User: The target is the lasso peptide biosynthesis B2 protein from Gemmatimonadales.

Target sequence: MTRLARFVRLPSPDRGALIEAALALGLSSLLIRTIGFSRIARRLGRHMAEGPTVATPESVADAARVRWAVDTAARVLPWKPVCLPQAIAATLMLNRRDIASILYLGVDPTRALDAHAWVRVGEVTVTGGPVDQRFAVVSTFACPG

Starting minibinder: DEEEEKKKKKVKKIIKKNKKKIKKLKKNGDVSEEDIFDKAEDMLMKEAKEEGVDLDDEVLMYAPVRLHYLLRKQ

Computed backbone of the complex, before any changes:
């Protein structure tokens, strides 16, 4: 079954989320190249602030849809967005849904300080998961939604 | 990929070379901590581009994260 045929057969909310994710990934990639990550992140959330501890079941379900949409779009887009554009795109989608999230930047001190970015809503890892426990968090951005 | 590791090493060297300049940004009372990250990122990316580093998606992720590591560690 072709990707187009599978796309057409998706339920309407999933089709919408996938299109939104593709647009958000494109926008994220453009913004990173034009104004840089630091300015984007600071506008999306508060640097090193504490995030929410509780996510409603409704928010968890929406976060799962965002997770699926961003992951799927990232795999099919021709430029293969990496973890940072994925994190920003997910944060944009979660903000549109009024869902609070936390964007993390981390390094792996055992692997030449390899860089990683991931996003959580409560206990749900929306992008960049599963996170290897070797990654040390160097910055957070609490996005109130 | 060997090419990506070479790019990352160049960025790492640029950060080390400019460590004193970056630290001066932190000491400047006119610049907020968040503006320090913005200015340091701009400086890093400009110098990487001038040294011929191809600013692909992996570099555009690696550079700011590494910069955050340096500035947070002091």

Reply: Every structure and every effect on binding described here comes from computational prediction, not from laboratory measurement.

User: Binder Val65, in helix 3, rests against target Leu105 and Ala115. I claim that mutating Val65 to Lys improves predicted binding. Agree or disagree?

Reply: Disagree; predicted binding is far worse, and the model finds no reliable placement for the binder. A charged side chain probably pays heavily for shedding water against this nonpolar patch. The starting sequence remains the working design.

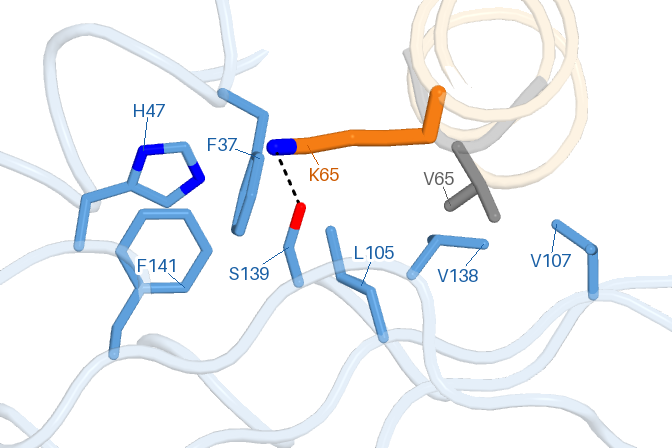
Val65 to Lys is shown near target Leu105, Val107 and Phe141, with the old side chain gray, the new one orange and target residues blue. Dashes in these pictures mark polar contacts in a single prediction; a bond that most other predictions lack is treated as absent in the text.

User: Binder Asp57, in helix 3, forms a salt bridge with target Arg33 and touches Val82. Is predicted binding lower or higher after Asp57 to Gln?

Reply: Higher, and this mutant becomes the working design. Gln57 gives up the salt bridge but hydrogen-bonds to the target backbone at Trp79, Lys80 and Val82. Its longer amide can donate as well as accept hydrogen bonds, which likely suits this loop.

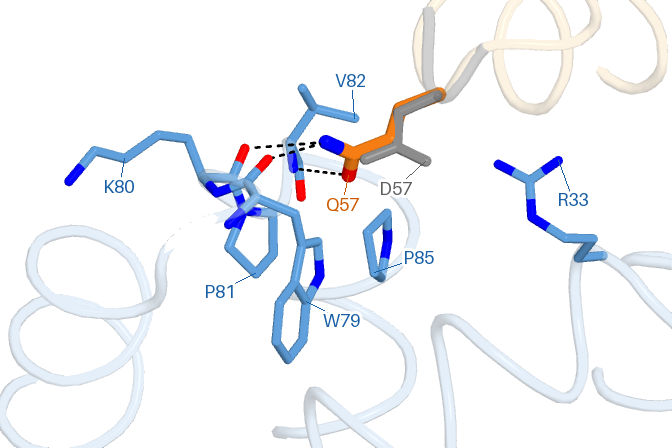
Asp57 to Gln is shown with target Arg33, Trp79, Lys80 and Val82.

User: In binder helix 2, Asp38 pairs with target Arg39 and Arg42, while Glu41 hydrogen-bonds to Ser38 and the Phe37 backbone. Binder Arg72 touches target Val138. What do Asp38 to Gln, Glu41 to Asp and Arg72 to Asn together do to the modelled complex?

Reply: They weaken it severely in the prediction, leaving no trustworthy binding arrangement. Gln38 lacks the charge for salt bridges, and Asp41 may be too short to reach its partners, but the mutations cannot be judged separately. None is kept.

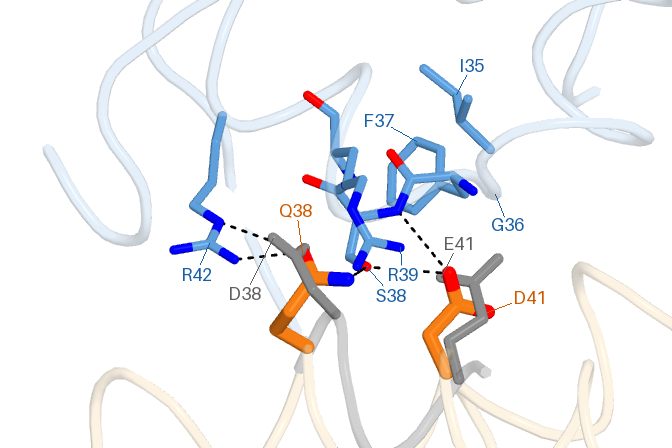
Glu41 to Asp and Asp38 to Gln are shown with target Phe37, Ser38, Arg39 and Arg42.

User: Binder Lys9, in helix 1, has no lasting target contact, and Leu60, in helix 3, lies against target Ile32 and Arg33. Judge Lys9 to Arg with Leu60 to Glu: does predicted binding drop?

Reply: Yes, it drops sharply, so both are discarded. Arg9 stays uninvolved, while Glu60 trades the packing for a salt bridge with target Arg33. Lost nonpolar contact is the likelier cause, though this pair cannot establish that.

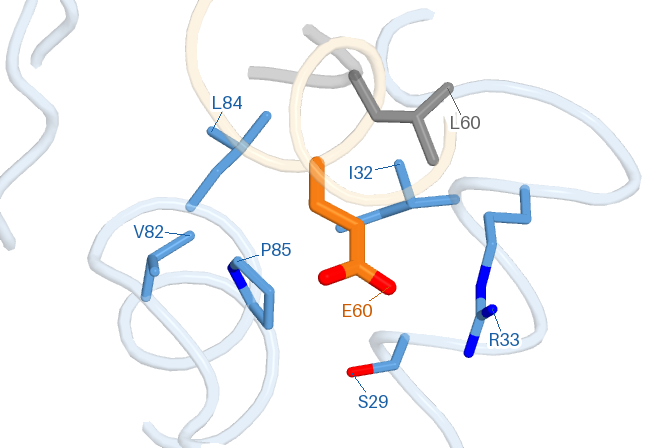
Leu60 to Glu is shown with target Ile32, Arg33 and Leu84.

User: Binder Phe37 lies against target His47, the backbone of binder loop residue Leu55 hydrogen-bonds to target Arg33, and binder Gln57 holds the target's Trp79 loop. Assume Phe37 to Asp, Leu55 to Gln and Gln57 to Gly. Is binding predicted to drop?

Reply: Yes, steeply, and the working design stays. The binder shifts, Asp37 and Gln55 only graze the target, and Gly57 has no side chain to hold the loop. Several anchors vanish together, so the blame cannot be divided.

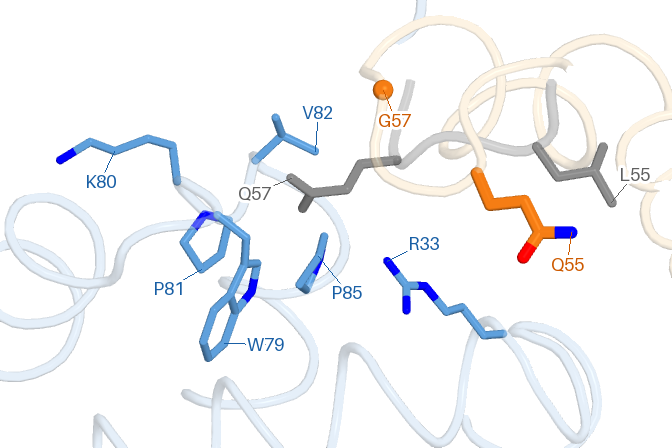
Gln57 to Gly and Leu55 to Gln are shown with target Arg33, Trp79, Lys80 and Val82.

User: Binder Asp42, in helix 2, pairs with target Arg39, and binder Leu60 touches target Ile32 and Arg33. Should I expect Asp42 to Lys with Leu60 to Asp to boost binding?

Reply: No, expect a large decline, so neither is kept. The binder moves, Lys42 puts positive charge beside target Arg39, and Asp60 has no stable contact. Repulsion and lost packing may both contribute.

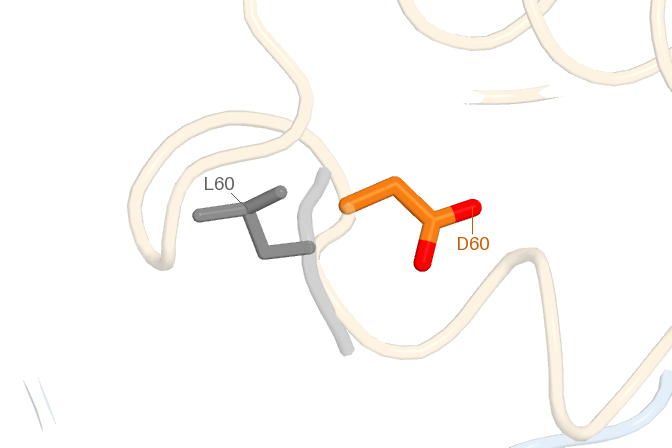
Leu60 to Asp is shown with the old binder overlaid on the new pose and no target residue near enough to draw.

User: In helix 2, binder Glu34 touches target Arg42, and binder Asp38 pairs with target Arg39 and Arg42. I claim that Glu34 to Tyr with Asp38 to Glu gives a better predicted binder. Agree or disagree?

Reply: Agree, it is predicted to bind better and becomes the working design. Tyr34 lies against target Arg42 and His47 and hydrogen-bonds to the backbone of Gly45 and His47. Glu38 preserves the arginine pairing and adds contact with target Ser38. Broader packing without losing those salt bridges plausibly helps, though neither mutation earns the credit alone.

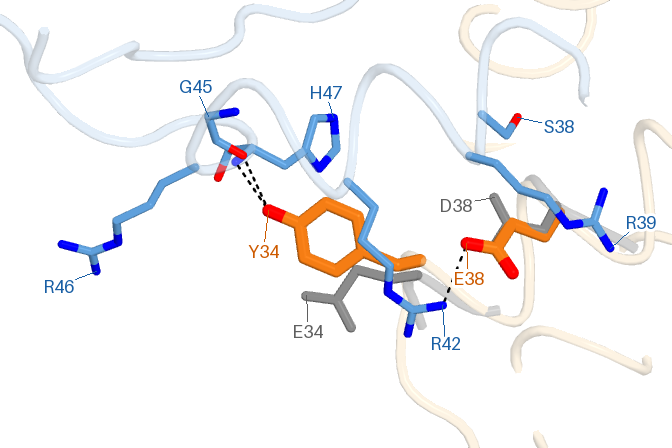
Asp38 to Glu and Glu34 to Tyr are shown with target Arg39, Arg42, Gly45 and His47.

User: In binder helix 3, Leu60 meets target Ile32 and Arg33, and Arg66 meets target Leu113. Is predicted binding lower or higher after Leu60 to Glu with Arg66 to Lys?

Reply: Much lower, so the working design is unchanged. Glu60 pairs with target Arg33 but leaves Ile32, and Lys66 scarcely reaches Leu113. Either loss of packing could matter.

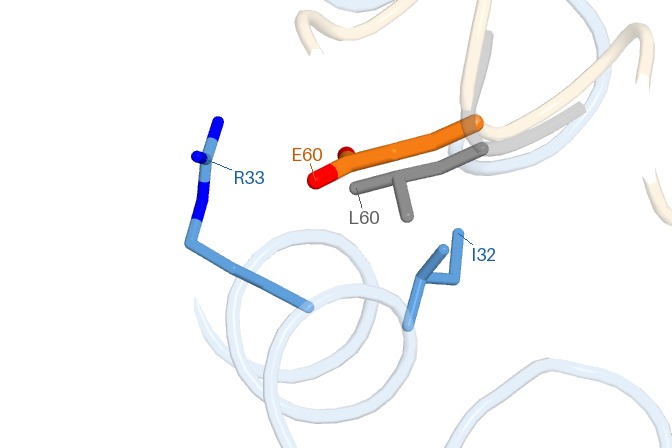
Leu60 to Glu is shown with target Ile32 and Arg33.

User: Binder Phe37 touches target His47, binder Leu60 touches target Ile32 and Arg33, and binder Met61 touches target Cys83, Leu84 and Ala115. What do Phe37 to Tyr, Leu60 to Glu and Met61 to Gln do to predicted binding?

Reply: They weaken it greatly and are not adopted. Tyr37 still meets target His47 but loses a backbone hydrogen bond to Ser38. Gln61 settles against target Ile32, Val82, Leu84 and Pro85, and Glu60 swaps packing for a salt bridge. That recurring swap is suspect, but the other mutations cloud the comparison.

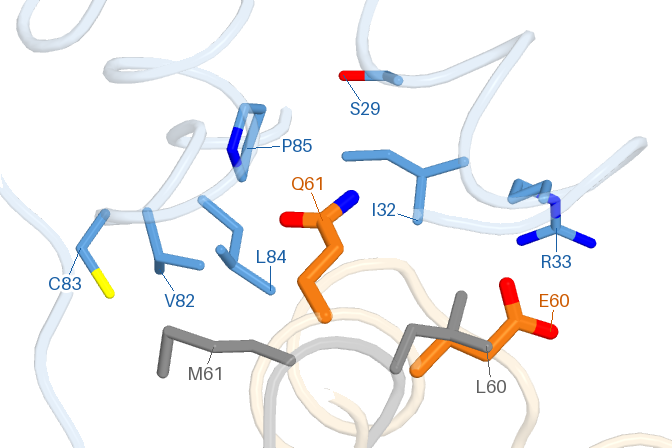
Met61 to Gln and Leu60 to Glu are shown with target Ile32, Arg33, Val82 and Leu84.

User: Along binder helix 3, Met61 touches target Cys83, Leu84 and Ala115, Val65 touches Leu105 and Ala115, and Arg72 brushes Val138. Judge Met61 to Gln, Val65 to Ile and Arg72 to Leu: does predicted binding drop?

Reply: No, it climbs, making this the working design. Gln61 hydrogen-bonds to the target backbone at Cys83 and Leu84, Ile65 keeps valine's partners, and Leu72 rests on target His47. Backbone bonding and fuller nonpolar packing may share the credit. Gln61 also appeared in the previous mutant, so a failed combination need not condemn every member.

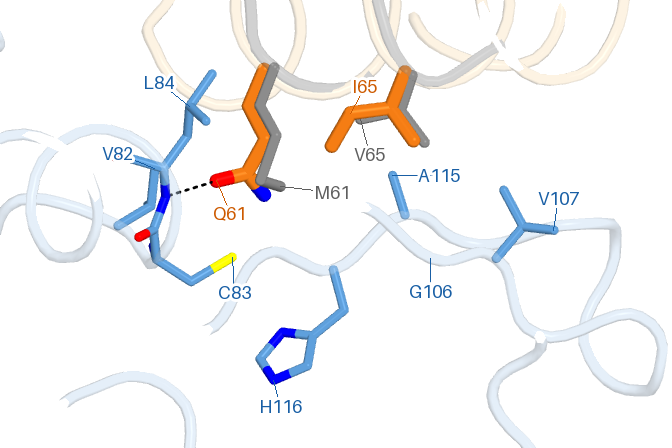
Met61 to Gln and Val65 to Ile are shown with target Cys83, Leu84 and Ala115.

User: Binder Leu60 still sits against target Ile32 and Arg33. Assume Leu60 to Glu alone. Is binding predicted to drop?

Reply: Yes, it is predicted to drop heavily, so leucine stays. Glu60 pairs with target Arg33 but loses the packing, and binder Gln57 loses its hydrogen bond to target Val82. With the mutation isolated, the inference is firmer: this spot favors a hydrophobic side chain despite the nearby positive charge.

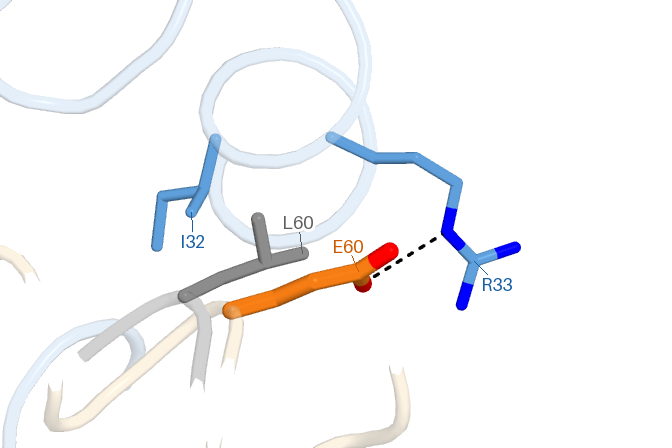
Leu60 to Glu is shown beside target Ile32 and Arg33.

User: Binder Tyr34 lies against target Ala41, Arg42 and His47 and hydrogen-bonds to the Gly45 backbone. Should I expect Tyr34 to Met to boost binding?

Reply: No, expect essentially no change, and tyrosine stays. Met34 loses the hydrogen bond but contacts target Ser38, Arg42, His47 and Phe141. A large side chain covering this surface seems to matter more than the hydroxyl.

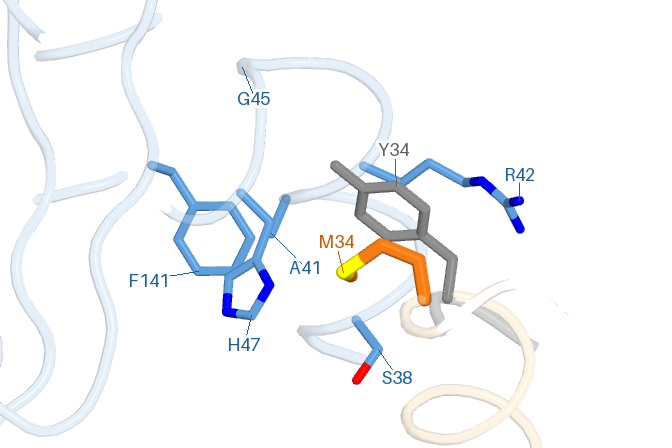
Tyr34 to Met is shown with target Arg42, Gly45, His47 and Phe141.

User: Binder Glu38 touches target Ser38 and Arg39 and pairs with Arg42. I claim that Glu38 to Trp improves predicted binding. Agree or disagree?

Reply: Disagree; predicted binding is far worse, with no dependable placement of the binder. Tryptophan removes the negative charge facing the arginines and may be too bulky here. Glutamate is retained.

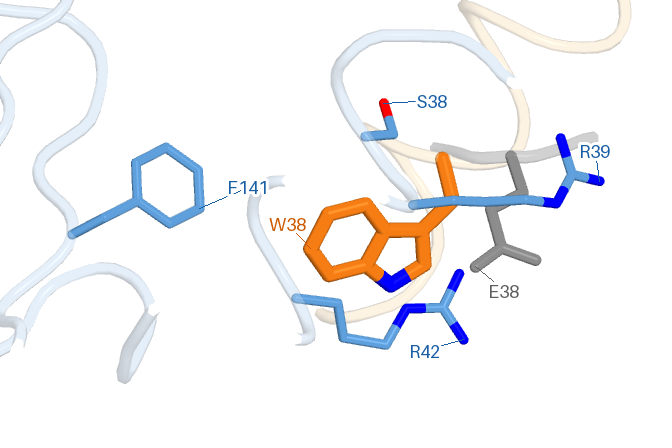
Glu38 to Trp is shown with target Ser38, Arg39 and Arg42.

User: Binder Lys7, in helix 1, has no persistent target contact. Binder Phe37 touches target His47, and its backbone hydrogen-bonds to target Ser38. Is predicted binding lower or higher after Lys7 to Gln with Phe37 to Tyr?

Reply: Far lower, and neither carries forward. Gln7 remains out of contact. Tyr37 keeps target His47 but loses the bond to Ser38, and binder Gln57 loses part of its hold on the target loop. The added hydroxyl may fit poorly, though Gln7 could also contribute.

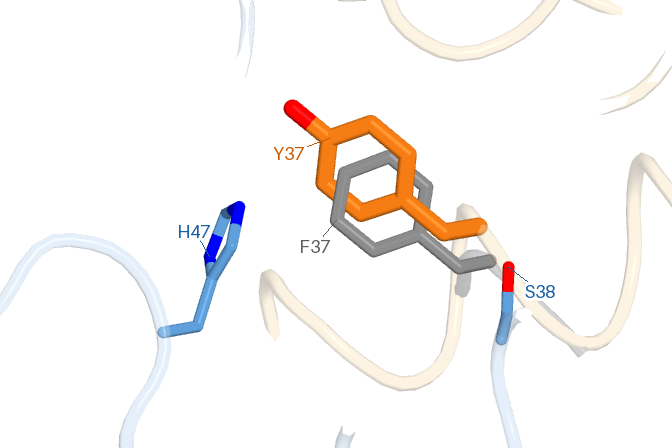
Phe37 to Tyr is shown with target Ser38 and His47.

User: With binder Phe37 making those same contacts, what does Phe37 to His alone do to the predicted strength of the complex?

Reply: It weakens it greatly, so phenylalanine stays. Binder His37 loses the packing against target His47 and only skims target Phe37, Ser38 and Leu105. A smaller, more polar ring probably fills this site less well.

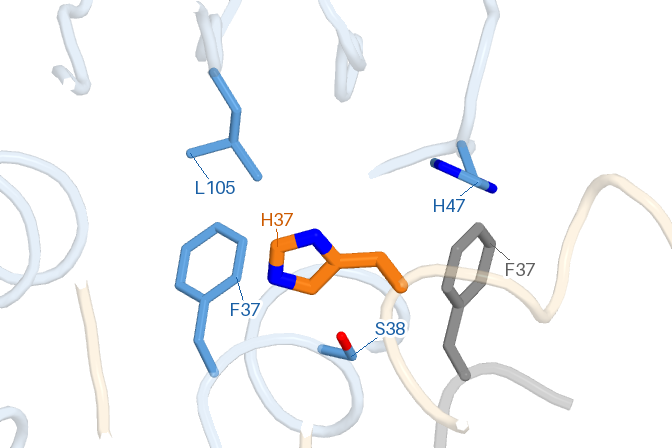
Binder Phe37 to His is shown with target Phe37, Ser38, His47 and Leu105.

User: Binder Phe37 rests on target His47, and binder Leu60 on target Ile32 and Arg33. Judge Phe37 to Tyr with Leu60 to Glu: does predicted binding drop?

Reply: Yes, it falls a long way, and both are rejected. Tyr37 keeps target His47 but loses the bond to Ser38, while Glu60 hardly contacts Ser29, Ile32 and Leu84 and forms no salt bridge. Glu60 was damaging alone, so this says little about tyrosine.

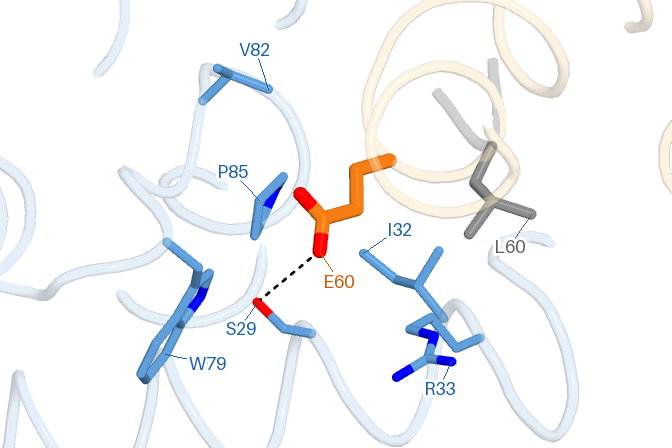
Leu60 to Glu is shown with target Ser29, Ile32 and Arg33.

User: Binder Glu58, in helix 3, only grazes target Val82. Assume Glu58 to Val. Is binding predicted to drop?

Reply: No, it is predicted to stay level, and the working design keeps glutamate. Val58 makes no lasting target contact, so this position probably contributes little with either residue.

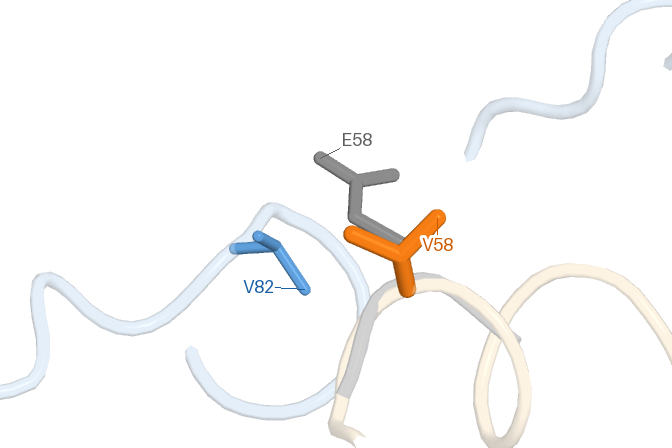
Glu58 to Val is shown with target Val82.

User: Binder loop residue Asp56 brushes target Arg33, and binder Leu60 lies against target Ile32 and Arg33. Should I expect Asp56 to Val with Leu60 to Glu to boost binding?

Reply: No, expect a steep decline, so neither is kept. Val56 makes no stable contact. Glu60 retains both partners and adds a salt bridge, so its contacts alone don't explain the result. Burying a charge beside target Ile32 may be costly, and binder Tyr34 and Phe37 also lose hydrogen bonds.

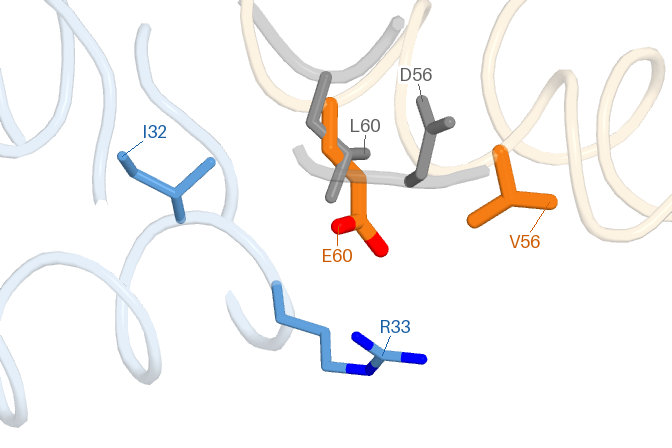
Leu60 to Glu and Asp56 to Val are shown with target Ile32 and Arg33.

User: Which design is best overall?

Reply: The working design, carrying Glu34 to Tyr, Asp38 to Glu, Asp57 to Gln, Met61 to Gln, Val65 to Ile and Arg72 to Leu. It is predicted to bind far better than the start, with a confidently modelled interface.

Final sequence: DEEEEKKKKKVKKIIKKNKKKIKKLKKNGDVSEYDIFEKAEDMLMKEAKEEGVDLDQEVLQYAPIRLHYLLLKQ

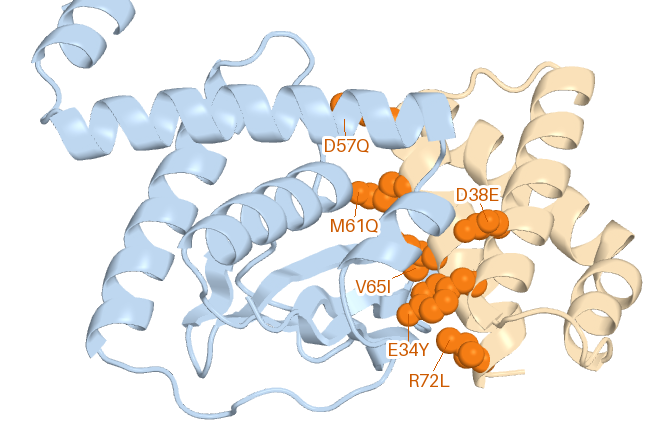
The final complex is shown with the target pale blue, the binder pale orange and side chains that differ from the start as orange spheres.

User: What does this target want from a binder?

Reply: The predictions favor an interface carried by binder helices 2 and 3. Helix 2 presents acids at 35, 38 and 42 to target Arg39 and Arg42, with Glu41 hydrogen-bonding around target Ser38. Beside target His47, the favored binder residues are phenylalanine at 37 and a large side chain, tyrosine or methionine, at 34.

On helix 3, the predictions favor glutamine at 57, and probably 61, to bond with the target backbone between Trp79 and Leu84. They favor leucine at 60 against target Ile32, and valine or isoleucine at 65 against target Leu105 and Ala115. Binder Pro64, His68 and Tyr69 also line the interface but were never varied.

The predictions argue against charge at binder positions 60 and 65, a polar replacement at 37, tryptophan at 38 and, less certainly, positive charge at 42. A new salt bridge is no guarantee of better predicted binding, especially when it replaces hydrophobic packing.